The target is a YlxR domain-containing protein from Corynebacterium.

Target sequence: MSQGQRLRTCIATRQKHPDTELLRVVADKGDPSGRRVVPDPSRRLPGRGAWIRPDLEAVELAERTRAFRRALRMSTDVDTGHVREYLAARQQVQSAGNSPCDPELKRKTEH

Starting nanobody, numbered sequentially along the chain: QVQLVESGGALVQPGGSLRLSCAASGFTENIPFRRWYRQAPGKEREWVAGMFRNVPPTSYEDSVKGRFTISRDDARNTVYLQMNSLKPEDTAVYYCNVLANGNYWGQGTQVTVSS

In silico complex, binder last:
Amino acid sequence: MSQGQRLRTCIATRQKHPDTELLRVVADKGDPSGRRVVPDPSRRLPGRGAWIRPDLEAVELAERTRAFRRALRMSTDVDTGHVREYLAARQQVQSAGNSPCDPELKRKTEH
Amino acid sequence: QVQLVESGGALVQPGGSLRLSCAASGFTENIPFRRWYRQAPGKEREWVAGMFRNVPPTSYEDSVKGRFTISRDDARNTVYLQMNSLKPEDTAVYYCNVLANGNYWGQGTQVTVSS
């Protein structure tokens, strides 16, 4: 069975993993602040990407070591808020043991 | 051919409400990021609110939290910004943005909050 398993280095831990175990993140070149980093779970976003283990501990480590800035070649302090929000919501769904994404919950909070 | 068209901008008194709409065309149904930005006169365009397709929580810039709500209607491929308790400092051109296989911007809609 021919299966290409692409290995990527996690920018936080510097360990190699199958890319299926990592989250791709990209610099948002269209954001006027020049600082925004966004999660790319579908891997369709344009531009330079970096790969990180999909948990908040890895994000904290990457922030402390400035790994996002280095890997994404950004010239300023980075804003990882969108990445943290994505991972927090993902972790909340895993803890509940329910569907990984629930757009019905979002609509209820608007009423 | 990707297009974003904003609507709903108007002149409104302080404390009032507006609902902005952004109709998207030319995208697949899987739009990962829908966002609102604004640009006040003489200032840089700034992020206001964002929504991730597969992430339930929405996010907001601090000055609009509790007053603005982003939402979507996937059947109409439209994103909304409900703006309540409007203040004069909310006066700006509001831009719809989609980050998908590229960065896409609408033309903007003017919101003016004045007595």

All structures and binding outcomes here are computational estimates, and none has been measured.

What does Phe33→Glu do in the binder's CDR1?

Result: The mutant is expected to be a weaker binder. Phe33 rests against target Pro39, whereas with glutamate no reliable complex emerges. A charged carboxylate is probably a poor substitute for an aromatic ring on this nonpolar surface.

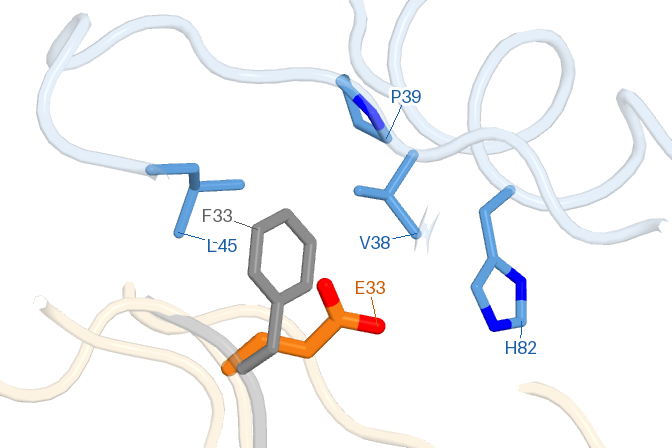
Phe33→Glu near target Val38, Pro39, Leu45 and His82, with the old side chain gray, the new one orange and target residues blue. Dashes in these pictures mark polar contacts in a single prediction; some don't hold up in repeat predictions, and the text doesn't count them.

How does the binder respond to Met51→Asp/Leu99→Asn/Gly102→Trp?

Result: Computed binding goes down, and the binding mode becomes uncertain. Met51 in CDR2 and Gly102 in CDR3 have no consistent target partners, but CDR3 Leu99 lies against target Val38 and Leu45. A polar amide on that hydrophobic patch is a plausible cause, though any of the replacements could contribute.

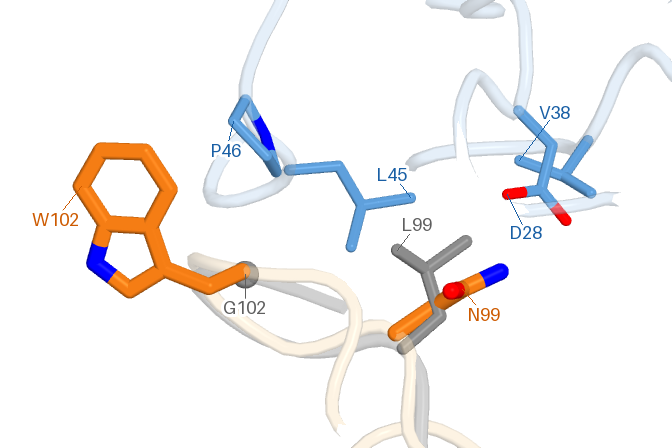
Leu99→Asn and Gly102→Trp near target Val38, Leu45 and Pro46.

What follows from Phe52→Leu/Asn54→Ile in CDR2?

Result: The pair is predicted to be neutral. Phe52 only grazes target Glu85, while leucine settles against target Pro39 and Tyr86. Ile54 brushes target Pro41 and Ser42, where asparagine had no steady contact, and binder Phe33 gains target Val38. The extra nonpolar contact brings no clear benefit, so the parent sequence stays.

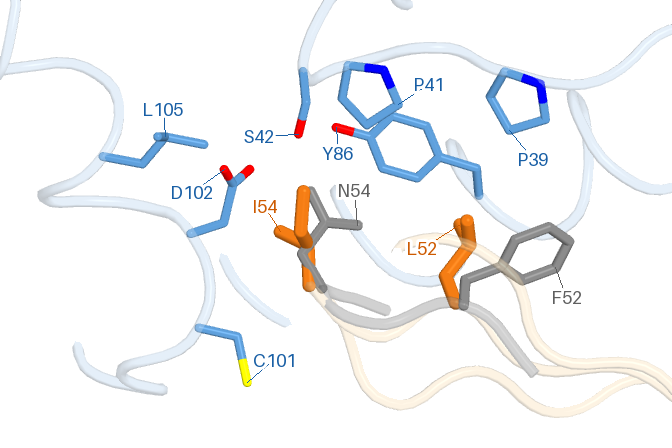
Phe52→Leu and Asn54→Ile near target Pro39, Pro41, Ser42 and Tyr86.

How does Val55→Trp/Ala100→Gln/Gly102→Met fare?

Result: A weaker binder is expected, with no dependable placement on the target. In the parent sequence, CDR2 Val55 meets Ala89 of a target helix, Ala100 skims target Leu45 and Pro46, and Gly102 has no regular partner. All three side chains grow, so crowding is possible, but its source cannot be singled out.

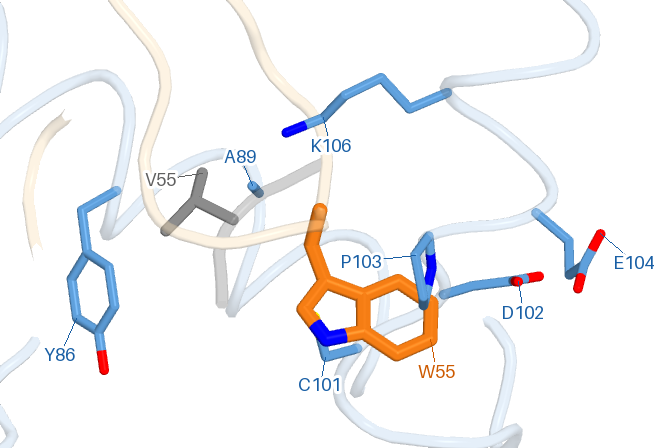
Val55→Trp near target Tyr86 and Ala89.

What is the effect of Arg35→His/Leu99→Ala/Asn101→Arg?

Result: The combination is predicted to be deleterious and yields no trustworthy complex. CDR1 Arg35 normally forms a salt bridge with target Asp28, which the shorter, mostly uncharged histidine is unlikely to reproduce. Alanine would also cover less of target Val38 and Leu45 than leucine does. CDR3 Asn101 has only slight contact with target Pro46 to lose.

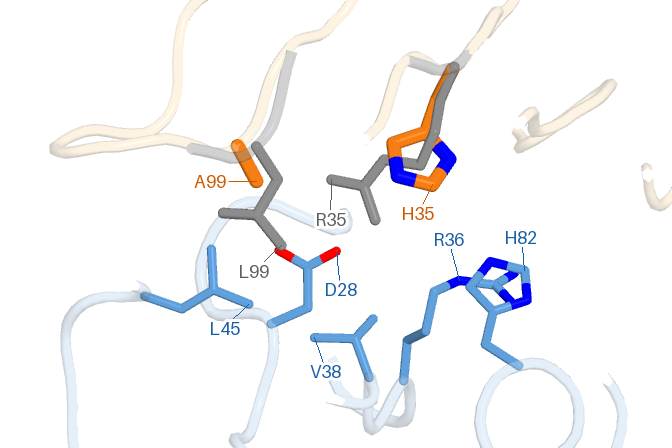
Arg35→His and Leu99→Ala near target Asp28, Arg36, Val38 and Leu45.

What happens with Pro32→Gly in CDR1?

Result: Computed binding falls, and the mutant cannot be placed with confidence. Pro32 has no persistent target contact, so contacts do not explain this. Its rigid ring may hold the loop in shape for binder Phe33 and Arg35, which flexible glycine would do less well.

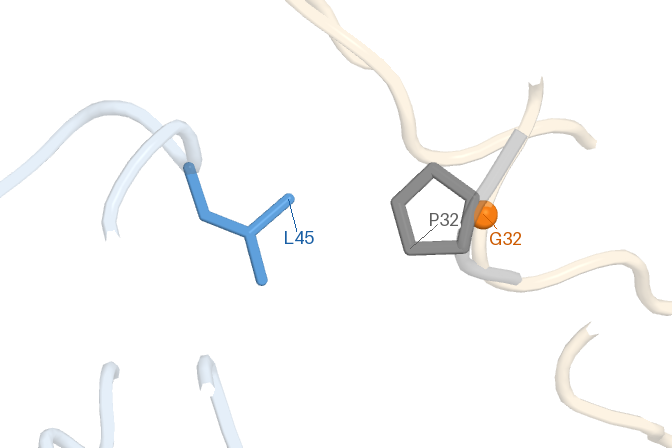
Pro32→Gly near target Leu45.

What does Asn30→Gln/Arg53→Gly do in CDR1 and CDR2?

Result: This mutant is expected to be a stronger binder and becomes the parent sequence. Neither position steadily touches the target before or after, but binder Phe33 gains contact with target Val38. The benefit may be indirect, through loop shape or the removal of a positive charge.

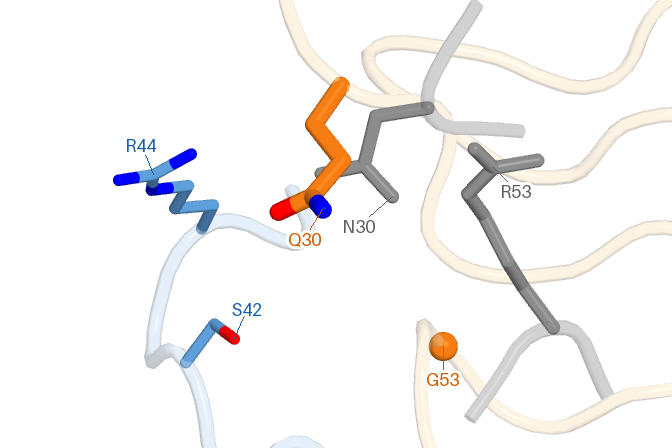
Asn30→Gln and Arg53→Gly near target Ser42 and Arg44.

How does the binder take Arg35→Lys/Leu99→Asp/Asn101→Ser?

Result: Computed binding drops sharply, leaving no reliable arrangement. Lysine preserves the charge that pairs with target Asp28, though not arginine's shape, and Asn101 only brushes target Pro46. Aspartate replaces a leucine lying against target Leu45, and burying a charge there would probably be costly. The effects cannot be separated.

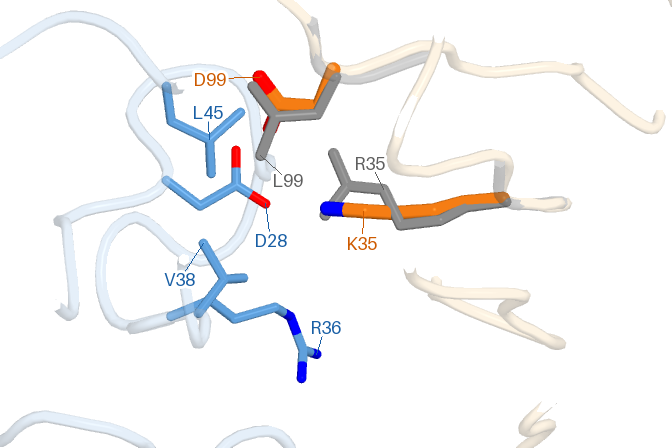
Arg35→Lys and Leu99→Asp near target Asp28, Arg36, Val38 and Leu45.

What comes of Pro56→Ser in CDR2?

Result: The replacement is predicted to be beneficial and is kept. Proline just reaches target Ala89, and serine has no steady contact at all. No new interaction accounts for the gain; a freer backbone may let neighboring binder residues sit better against the target helix.

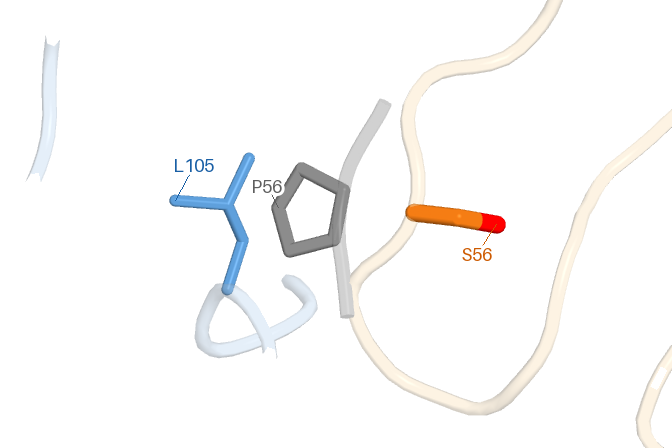
Pro56→Ser near target Leu105.

What does Ala100→Tyr do in CDR3?

Result: Computed binding goes up, and Tyr100 joins the parent sequence. Alanine only skims target Arg44, Leu45 and Pro46, whereas tyrosine both lies against Arg44 and hydrogen-bonds to it. A ring bearing a hydroxyl suits arginine's long chain and polar end, apparently outweighing the contact binder Phe33 loses with target Leu45.

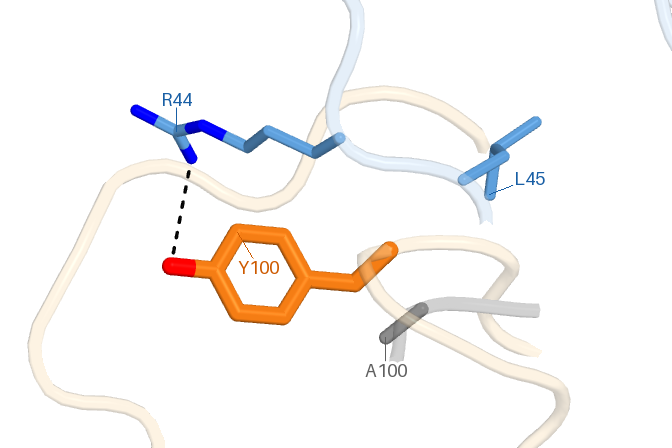
Ala100→Tyr beside target Arg44 and Leu45.

How does Phe33→Leu/Phe52→Arg/Tyr100→Leu fare?

Result: A much weaker binder is expected, with no credible pose. Three aromatic contacts are disturbed together: Phe33 with target Pro39 and Pro41, Phe52 with target Pro39 and His82, and Tyr100 with target Arg44. Leucine cannot make tyrosine's side-chain hydrogen bond. Since position 52 tolerated leucine earlier, any harm there may stem from arginine's charge more than from losing the ring.

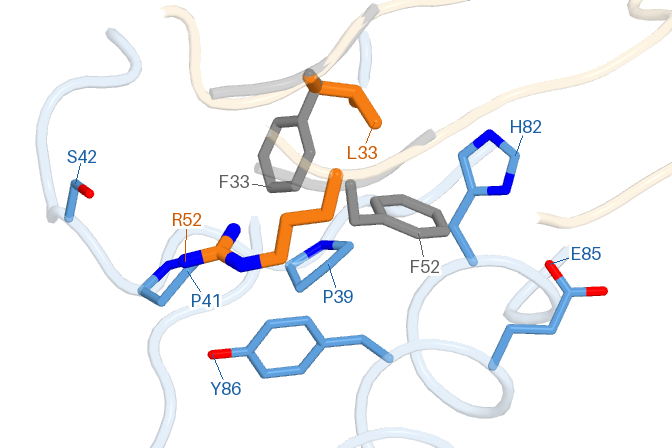
Phe33→Leu and Phe52→Arg near target Pro39, Pro41, His82 and Tyr86.

What is the effect of Val55→Asp/Pro57→Tyr/Leu99→Arg?

Result: The set is predicted to be strongly deleterious, and the complex is no longer well defined. Val55 and Pro57 in CDR2 both rest on target Ala89, while Leu99 covers target Val38 and Leu45. Introducing charges at two nonpolar contacts probably hurts, and tyrosine may be too bulky beside the helix.

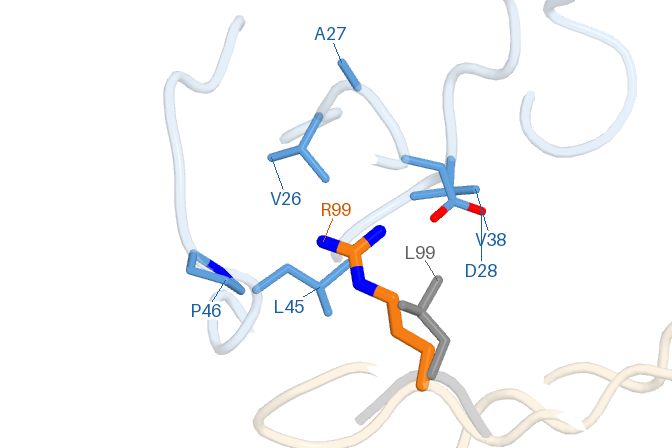
Leu99→Arg near target Asp28, Val38, Leu45 and Pro46.

What follows from Pro57→Ser/Asn101→Asp?

Result: Computed binding rises, and both replacements are carried forward. Serine only grazes target Glu85 and Ala89, where proline pressed against Ala89. Asp101, like asparagine, lightly touches target Arg44, Leu45 and Pro46. Attraction to Arg44 or a more relaxed CDR2 could help, but no new salt bridge appears and the contacts leave the cause open.

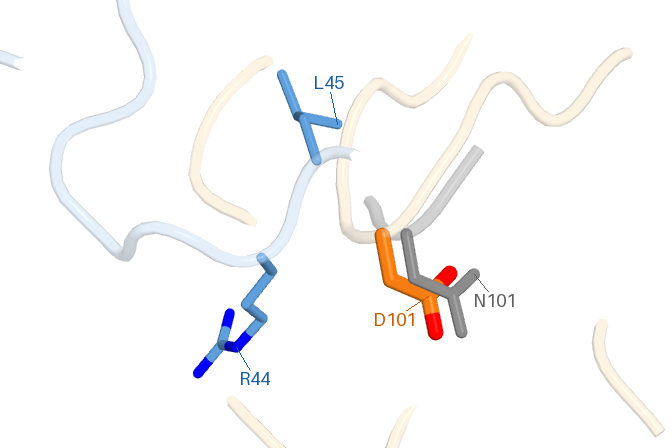
Asn101→Asp near target Arg44 and Leu45.

How does the binder respond to Ser57→Arg/Gly102→Met?

Result: The mutant is expected to be a far weaker binder. Yet Arg57 turns serine's light touches into firm contact with target Glu85 and Ala89, including a salt bridge to Glu85. Met102 brushes target Leu45, while glycine also reached Pro46. These contacts do not explain so large a loss; either longer side chain may strain its loop.

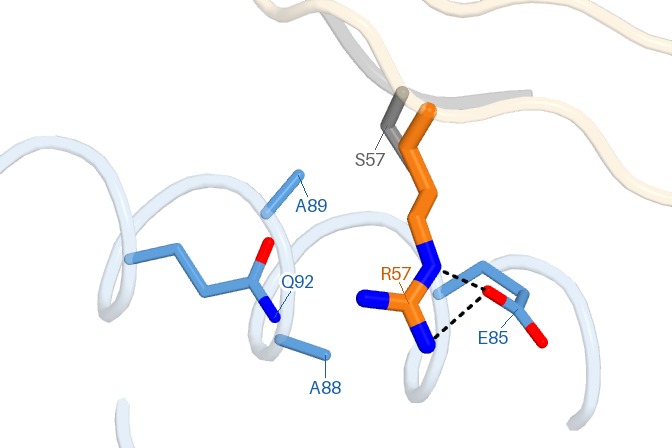
Ser57→Arg near target Glu85, Ala88, Ala89 and Gln92.

What happens with Arg35→Lys/Ser57→Gly?

Result: Computed binding goes down steeply. Lys35 keeps the salt bridge to target Asp28 and avoids arginine's close approach to the like charge of target Arg36, but loses a hydrogen bond to target His82. Gly57 still skims target Ala89 but no longer Glu85. Arginine's branched tip may be needed to reach two partners, although glycine could also loosen CDR2.

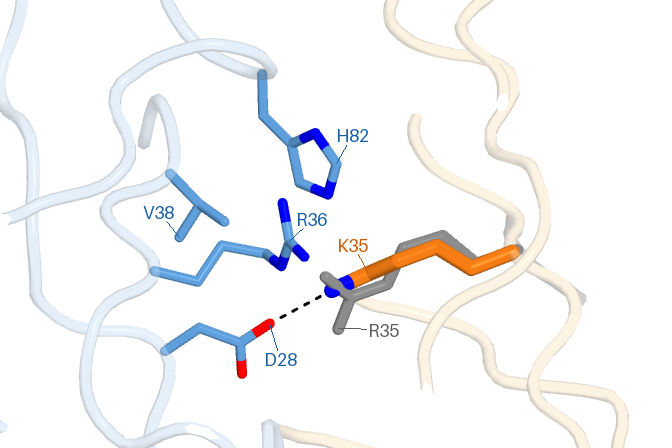
Arg35→Lys near target Asp28, Arg36, Val38 and His82.

What does Gln30→Pro/Gly53→Leu/Asn54→Asp do?

Result: The combination is predicted to be beneficial and becomes the parent sequence. None of the three old residues has a steady target partner. Now Asp54 hydrogen-bonds to target Tyr86, Pro30 brushes target Arg44, and binder Glu29 comes to rest against Arg44, while Leu53 still has no consistent contact. A carboxylate is a good acceptor for a tyrosine hydroxyl, but proline may also help by shaping CDR1.

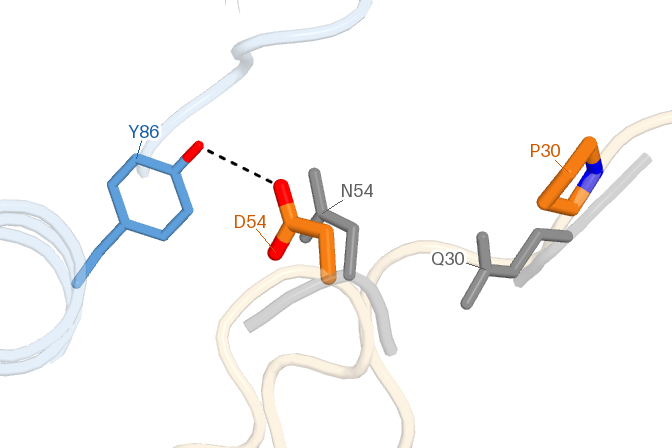
Asn54→Asp and Gln30→Pro, shown with target Tyr86.

How does Phe52→Val/Ser57→His/Tyr100→Glu fare?

Result: A much weaker binder is expected. Phe52 spans target Pro39, His82 and Tyr86, but valine retains only Tyr86. His57 presses on target Glu85 and Ala89, which serine only grazed, while binder Ser59 loses its contact with Glu85 and binder Tyr37 gains one with target Pro32. Glu100 forms a salt bridge with target Arg44, which Tyr100 by now touches only lightly. That bridge does not rescue the mutant, and reduced coverage at 52 or crowding at 57 may be responsible.

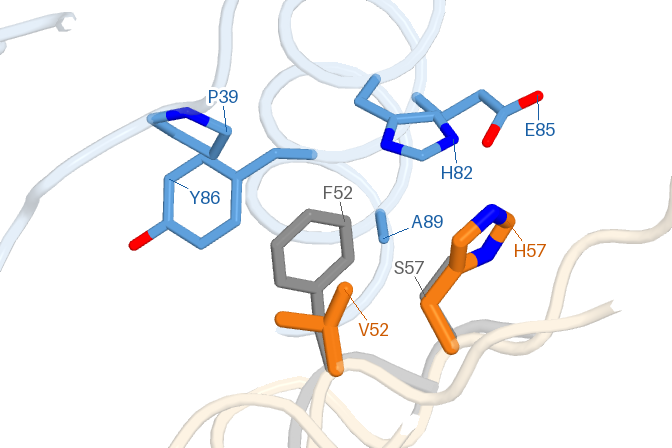
Phe52→Val and Ser57→His near target Pro39, His82, Glu85, Tyr86 and Ala89.

The best design overall is expected to be a far stronger binder than the starting nanobody, and its interface is modelled with confidence. Relative to the start, it carries Asn30→Pro/Arg53→Leu/Asn54→Asp/Pro56→Ser/Pro57→Ser/Ala100→Tyr/Asn101→Asp.

Final sequence: QVQLVESGGALVQPGGSLRLSCAASGFTEPIPFRRWYRQAPGKEREWVAGMFLDVSSTSYEDSVKGRFTISRDDARNTVYLQMNSLKPEDTAVYYCNVLYDGNYWGQGTQVTVSS

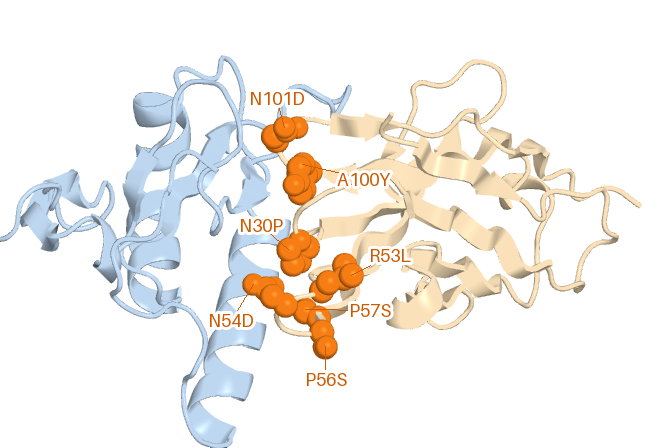
The whole final complex, with the target pale blue, the binder pale orange and side chains that differ from the start as orange spheres.

Against this target, the predictions favor polar anchors beside well-covered nonpolar patches. Binder Arg35 and Asn103 engage target Asp28, and framework Tyr37 hydrogen-bonds to target Asp31. Hydrophobic Leu99 covers target Val38 and Leu45. Aromatic Phe33, Trp47 and Phe52 gather around target His82, with Phe52 also reaching Pro39 and Tyr86. Along the target helix, Asp54 supplies a hydrogen-bond partner for Tyr86, compact Val55 meets Tyr86, Ala89 and Arg90, and Ser59 lies against Glu85. The predictions also favor proline at binder position 32, serine at 56 and 57, and tyrosine at 100, although its hydrogen bond to target Arg44 does not persist.

They disfavor glutamate at binder position 33 and glycine at 32. Every mutant that replaces Arg35, Val55 or Leu99, or puts a bulky residue at 57 or 102, also loses computed binding, though always with other replacements present. An added salt bridge at target Glu85 or Arg44 is not in itself enough to make a predicted stronger binder.